# Mutations in a minibinder designed against a DMP19 domain protein

The target was a DNA mimic protein DMP19 C-terminal domain-containing protein from unclassified Candidatus Gracilibacteria, possibly represented by a single domain.

Target sequence: MTESETFLPKISKKELEELTDTWDYLYAILDLYFDEMDDKGDDYVWERVNDDQAVLLIYRNLSAQIGNGGFVQMIYNGYGYSVFETVFIDLLEKTGLKKTVEILKEAKKYYEKYKEKFENVDRENWDAFSNLYKECPEFETLDNKFYEVEDEEEILLKYVKENISNYVTLTD

Starting minibinder, 69 residues: MRDRFEALLKVILENLGAQQKKKLAKLTPEEREEFEERLEEIFEKAGGKVDIETMNKMNNFIFDFLRKR

The site was mostly helical. Binder helix 1 lay against target Trp126, Phe129, Ser130 and Tyr133, and the following loop met target Asn68. Binder helix 4 ran from target Asn77 and Tyr79, past Gln65 and Arg60, to Trp23, Asp24 and Tyr27.

All structures and binding outcomes were computational estimates, and none was measured. Each trial mutated the best design so far, called the reference, and was compared with it.

## Trial 1: p.Val11Met

The p.Val11Met mutation rendered the binder neither more nor less potent in predicted binding. In helix 1, Val11 rested against target Phe129, and the longer methionine also reached target Trp126. The extra aromatic contact brought no evident benefit, and valine stayed.

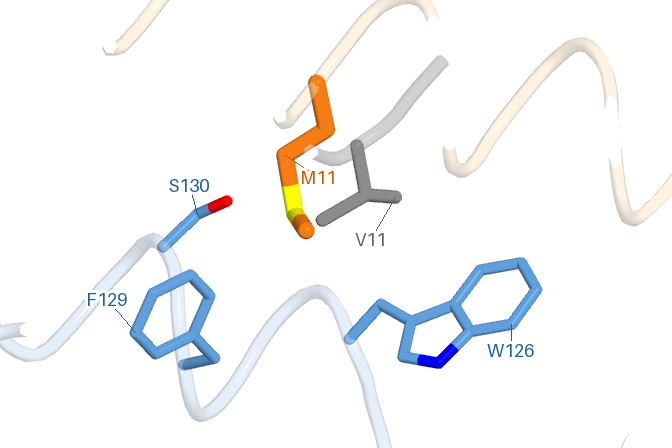
The p.Val11Met site, with the old side chain in gray, the new one in orange, and target Trp126, Phe129 and Ser130 in blue. Dashes in these pictures mark polar contacts in a single prediction; the discussion ignores those that don't recur across predictions.

## Trial 2: p.Asn15His

Carrying p.Asn15His, the binder formed a stronger predicted interaction than the reference. Both residues at this helix 1 position hydrogen-bonded to target Ser130 and lay against Tyr133. Nearby, backbone hydrogen bonds appeared from binder Leu16 to target Asn68 and from binder Gly17 to target Gly67. The ring may have seated the loop better while preserving the polar contact. This variant became the reference.

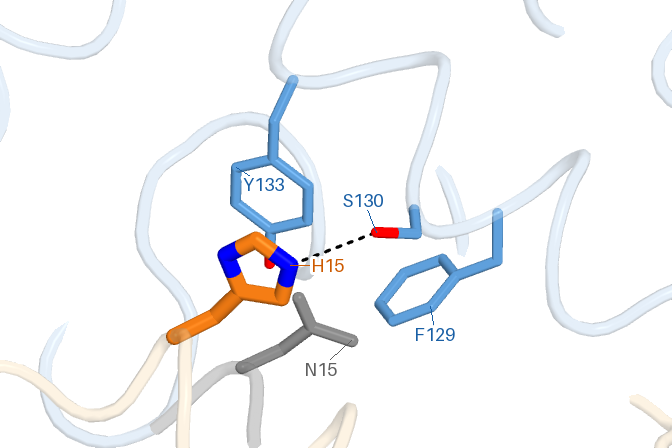
The p.Asn15His site beside target Phe129, Ser130 and Tyr133.

## Trial 3: p.Val50Thr

The binder received p.Val50Thr, and predicted binding improved. Val50, in the loop before helix 4, packed against target Trp126. Threonine kept that packing and added hydrogen bonds to target Trp126 and the Arg123 backbone. Being similar in shape to valine, it probably supplied a hydroxyl to these partners without disturbing the fit. The mutation was carried forward.

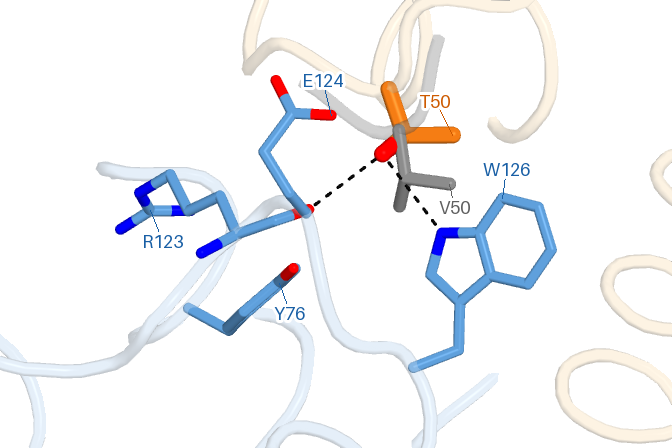
The p.Val50Thr site with target Tyr76, Arg123, Glu124 and Trp126.

## Trial 4: p.His15Gly

The p.His15Gly mutation was predicted to make the binder far less potent. His15 had nestled against target Phe129, Ser130 and Tyr133, hydrogen-bonding to the serine, whereas glycine only grazed target Asn68 and Gly69. Removing the side chain probably left this patch uncovered and may have loosened helix 1. Histidine was retained.

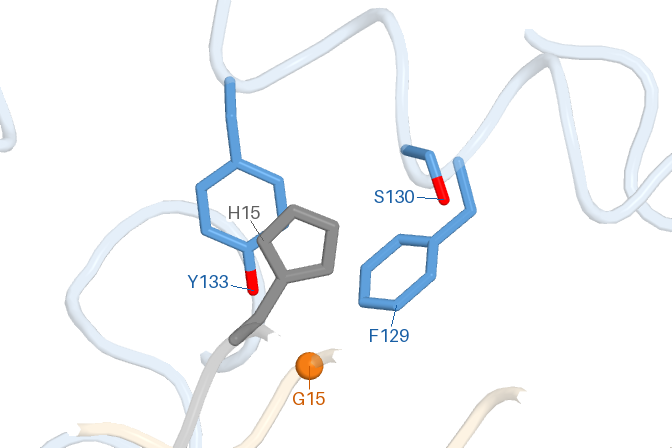
The p.His15Gly site facing target Phe129, Ser130 and Tyr133.

## Trial 5: p.Phe43Val

With p.Phe43Val, the modelled interaction was weaker than that of the reference. Neither residue at this helix 3 position touched the target consistently, but contacts shifted elsewhere. Binder Arg4 and Ala7 left target Trp126, and binder Thr50 lost its bond to the target Arg123 backbone. Binder Met55 gained contact with target Trp126, and binder Ile52 and Asn56 with target Asn77. Phenylalanine, which was kept, may have braced the helices in a more favorable arrangement.

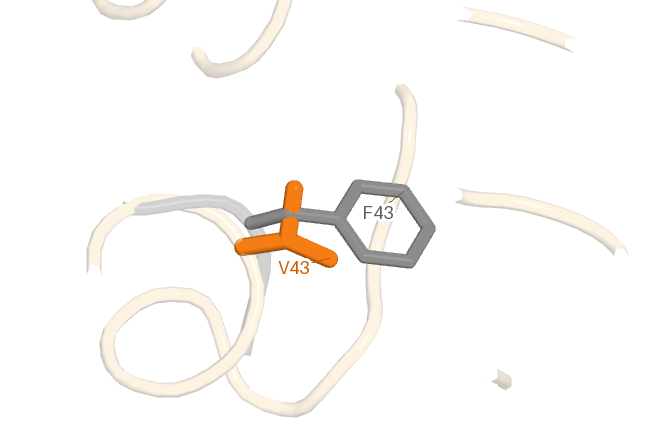
The p.Phe43Val site, with the old binder laid onto the new pose and no target residue close enough to draw.

## Trial 6: p.Phe63Tyr

Introducing p.Phe63Tyr brought an improvement in computed binding. In helix 4, Phe63 lay against target Tyr27 and Ala64, while tyrosine contacted target Ser63, Ala64 and Asn68. Its hydroxylated ring may have suited this partly polar surface, although no new hydrogen bond accounted for the gain. The variant became the reference.

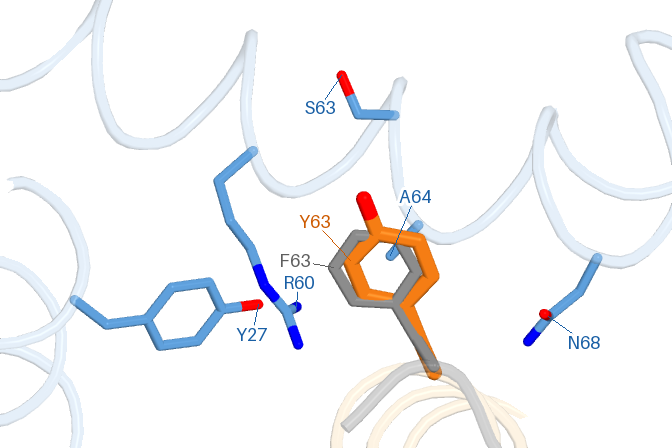
The p.Phe63Tyr site among target Tyr27, Arg60, Ser63, Ala64 and Asn68.

## Trial 7: p.Gln20Asp and p.Tyr63His

Together, p.Gln20Asp and p.Tyr63His rendered the binder far less potent in the prediction. In helix 2, Gln20 had hydrogen-bonded to target Asn68, which the shorter aspartate hardly reached. Binder His63 kept target Ala64 and bonded to Tyr27 but gave up Ser63 and Asn68. Farther away, binder His15 lost its contact with target Phe129 and its bond to Ser130. Neither mutation could be blamed alone, and both were discarded.

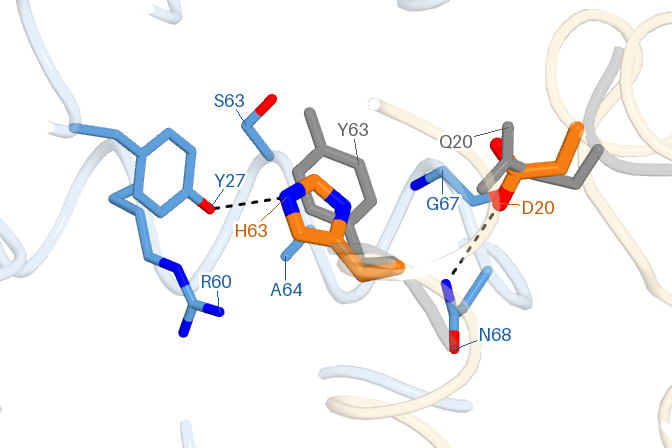
The p.Tyr63His and p.Gln20Asp sites with target Tyr27, Ser63, Ala64, Gly67 and Asn68.

## Trial 8: p.Gln20Asn and p.Asn60Asp

Carrying p.Gln20Asn and p.Asn60Asp, the binder had a weaker predicted interaction than the reference. Binder Asn20 preserved the hydrogen bond to target Asn68 and added one to the Gly67 backbone. In helix 4, Asp60 replaced a hydrogen bond to target Arg60 with a salt bridge. These apparently favorable contacts did not explain the decline, and neither mutation was kept.

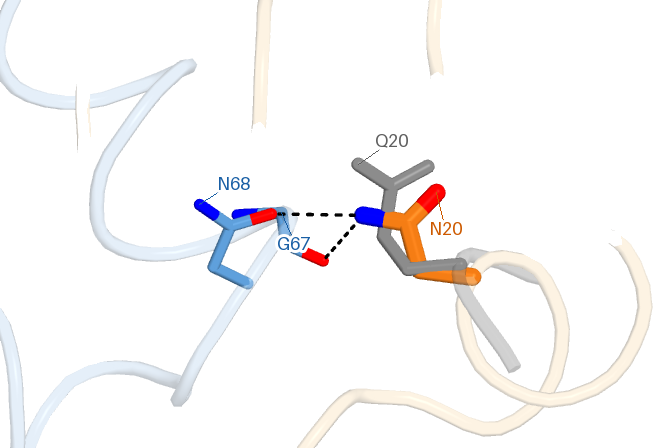
The p.Gln20Asn site beside target Gly67 and Asn68.

## Trial 9: p.Ala7Ser

The binder acquired p.Ala7Ser, with essentially no change in predicted binding. Ala7 in helix 1 sat against target Trp126, which the more polar serine only brushed. This small contact seemed to contribute little, and the reference stood.

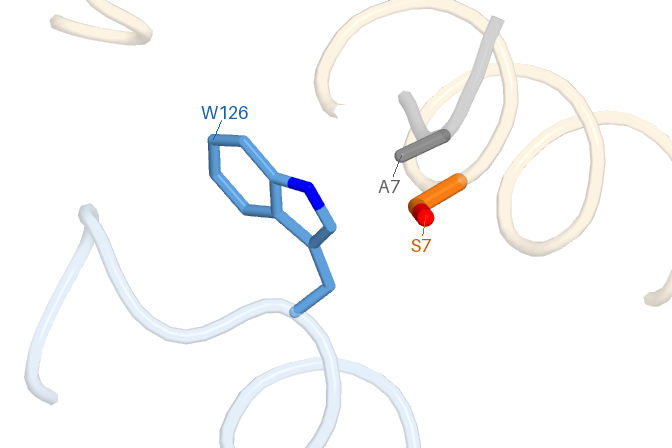
The p.Ala7Ser site next to target Trp126.

## Trial 10: p.Asn56Trp

The p.Asn56Trp mutation sharply reduced the binder's expected potency. Asn56 in helix 4 hydrogen-bonded to target Gln65 and the Asn77 backbone while resting on Tyr79. Tryptophan preserved only the packing. Its bulky ring probably could not reproduce the bonding geometry of the small amide, and it was rejected.

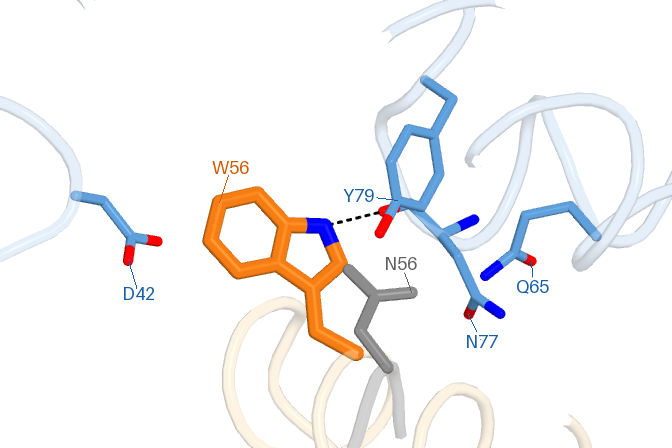
The p.Asn56Trp site with target Asp42, Gln65, Asn77 and Tyr79.

## Trial 11: p.Asp64Tyr

With p.Asp64Tyr, the binder formed a weaker computed interaction than the reference. Asp64 in helix 4 made a salt bridge with target Arg60 and a hydrogen bond to Tyr27, whereas tyrosine found no lasting partner. Loss of the charge pairing was a likely cause, and aspartate stayed.

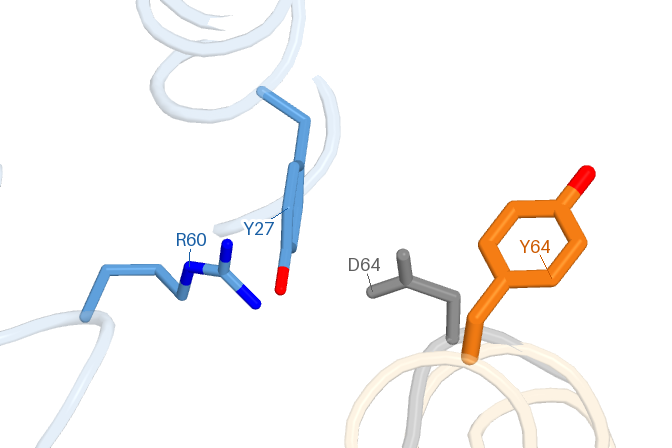
The p.Asp64Tyr site near target Tyr27 and Arg60.

## Trial 12: p.Arg67Trp

The mutation p.Arg67Trp was made, and predicted binding declined. Near the end of helix 4, Arg67 paired with target Asp24 and lay along Tyr27. Tryptophan leaned on target Trp23 instead, and other losses included the bond from binder Asp64 to target Tyr27. Aromatic packing apparently did not compensate for the salt bridge and its neighboring contacts, so arginine remained.

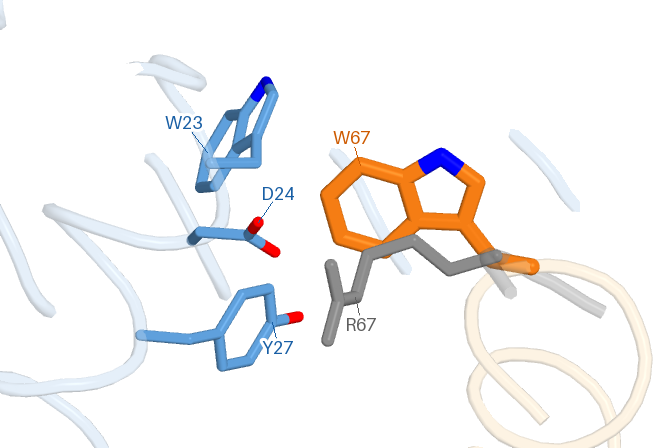
The p.Arg67Trp site with target Trp23, Asp24 and Tyr27.

## Trial 13: p.Asp51Pro and p.Asp64Pro

The pair p.Asp51Pro and p.Asp64Pro left the binder far less potent in the prediction. Binder Asp51, in a loop, had no persistent target contact, while Asp64 had engaged target Tyr27 and Arg60. The variant could not be placed reliably on the target, so its contacts were unknown. Proline lacks a backbone amide hydrogen and may have disrupted helix 4 at position 64, but the mutations were not tested separately. Both were dropped.

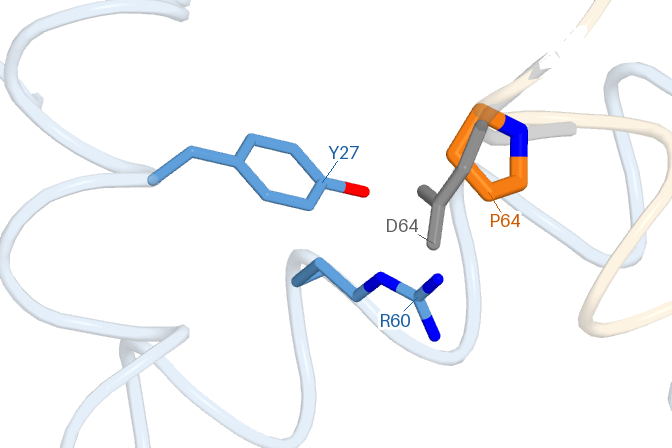
The p.Asp64Pro site near target Tyr27 and Arg60, with the variant laid onto the earlier design's pose.

## Trial 14: p.Asn56Leu

Carrying p.Asn56Leu, the binder had a far weaker modelled interaction than the reference. Leucine packed against target Asn77 and Tyr79 but could not make asparagine's hydrogen bonds to target Gln65 and the Asn77 backbone. Because leucine is close to asparagine in size, this pointed to lost polarity more than to bulk. The reference was unchanged.

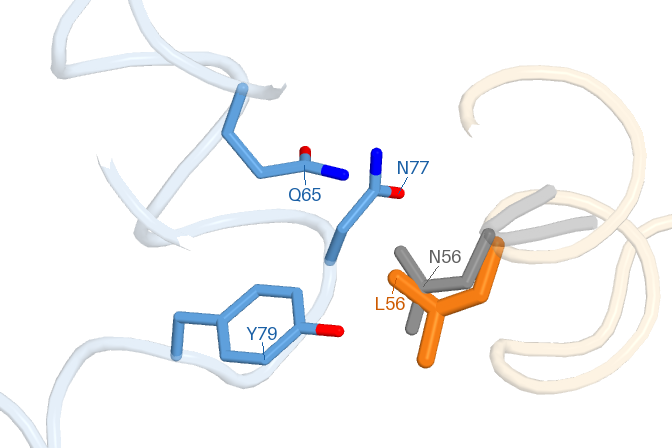
The p.Asn56Leu site beside target Gln65, Asn77 and Tyr79.

## Trial 15: p.Ile62Lys

Introducing p.Ile62Lys caused a large decline in predicted binding. Ile62 in helix 4 only skimmed target Asn68, and lysine made fuller contact with it, so the interface did not explain the loss. A charge may have been poorly tolerated where isoleucine supported the binder's own packing. Isoleucine was kept.

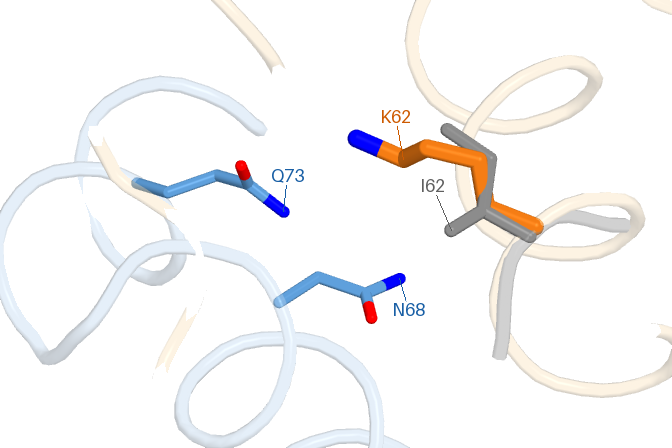
The p.Ile62Lys site with target Asn68 and Gln73.

## Trial 16: p.Asn56Phe

The p.Asn56Phe mutation was predicted to render the binder far less potent. Phenylalanine rested on target Tyr79 but lost the bonds to Gln65 and the Asn77 backbone, and binder Tyr63 parted from target Asn68. As with tryptophan and leucine, hydrophobic contact appeared to be no substitute for the amide. Asparagine was retained.

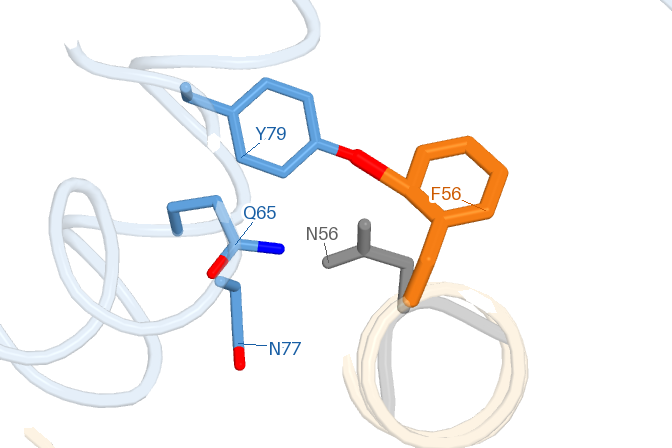
The p.Asn56Phe site facing target Gln65, Asn77 and Tyr79.

## Trial 17: p.Asn59Asp

With p.Asn59Asp, the computed interaction was weaker than that of the reference. In helix 4, the Asn59 side chain hydrogen-bonded to target Asn68, Gln73 and the Ala64 backbone. Aspartate kept the Gln73 bond and its own backbone bond to Asn68, and gained a bond to target Asn77, but lost the other side-chain bonds. A carboxylate cannot donate hydrogen bonds, which probably made it a poorer match. It was not adopted.

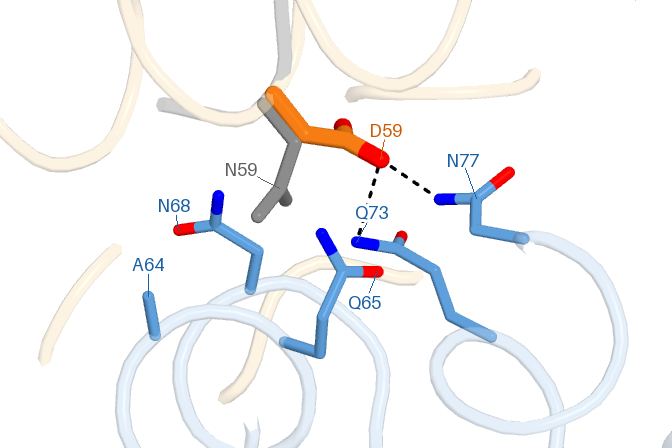
The p.Asn59Asp site among target Ala64, Gln65, Asn68, Gln73 and Asn77.

## Trial 18: p.Ala18Pro and p.Asp64Glu

The binder received p.Ala18Pro and p.Asp64Glu, and predicted binding improved. Ala18 had made no sustained contact, whereas proline reached target Tyr147 from the start of helix 2, where its rigid ring is generally well tolerated. Binder Glu64 kept the salt bridge to target Arg60 and exchanged the hydrogen bond to Tyr27 for packing, although it approached the like-charged target Asp31. Elsewhere, binder Gln20 gained contact with target Gly67, while losses included the backbone bond from binder Gly17 to target Asn68. Either mutation or both could have produced the gain, and both were kept.

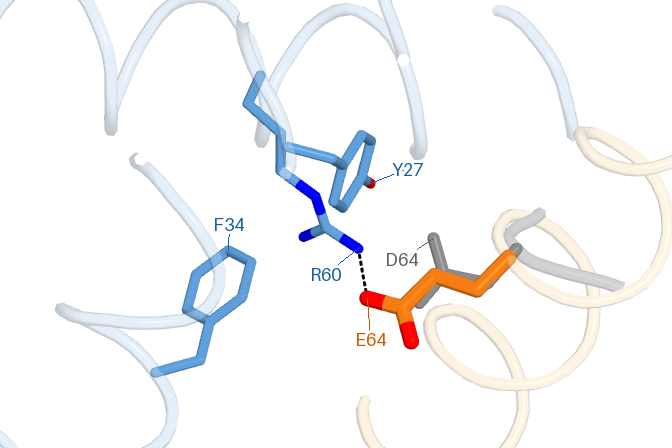
The p.Asp64Glu site with target Tyr27, Phe34 and Arg60.

## The resulting design

The best design combined p.Asn15His, p.Ala18Pro, p.Val50Thr, p.Phe63Tyr and p.Asp64Glu. Its predicted binding was far better than that of the starting binder, and its interface was modelled with confidence.

Final sequence: MRDRFEALLKVILEHLGPQQKKKLAKLTPEEREEFEERLEEIFEKAGGKTDIETMNKMNNFIYEFLRKR

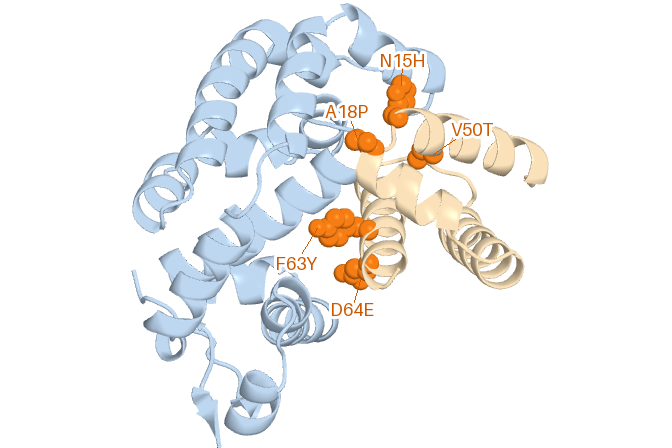
The whole final complex, with the target in pale blue, the binder in pale orange, and side chains that differ from the start as orange spheres.

## What the target wanted from a binder

The predictions favored small amides in the middle of helix 4: binder Asn56 against target Gln65 and Asn77, and binder Asn59 against target Asn68 and Gln73. Farther along, they favored tyrosine at binder position 63, an acid at 64 opposite target Arg60, and arginine at 67 opposite target Asp24.

Elsewhere, they preferred side chains that both packed and hydrogen-bonded, namely binder His15 at target Ser130 and Tyr133, and binder Thr50 at target Arg123 and Trp126. Support for binder Pro18, Gln20 and Asn60, and for glutamate over aspartate at 64, came only from paired mutations.

The predictions argued against hydrophobic residues at binder position 56, glycine at 15, aspartate at 59, lysine at 62, aromatics in place of the charges at 64 and 67, and probably proline within helix 4. They also disfavored shrinking binder Phe43, which suggested that residues supporting the fold mattered alongside those facing the target.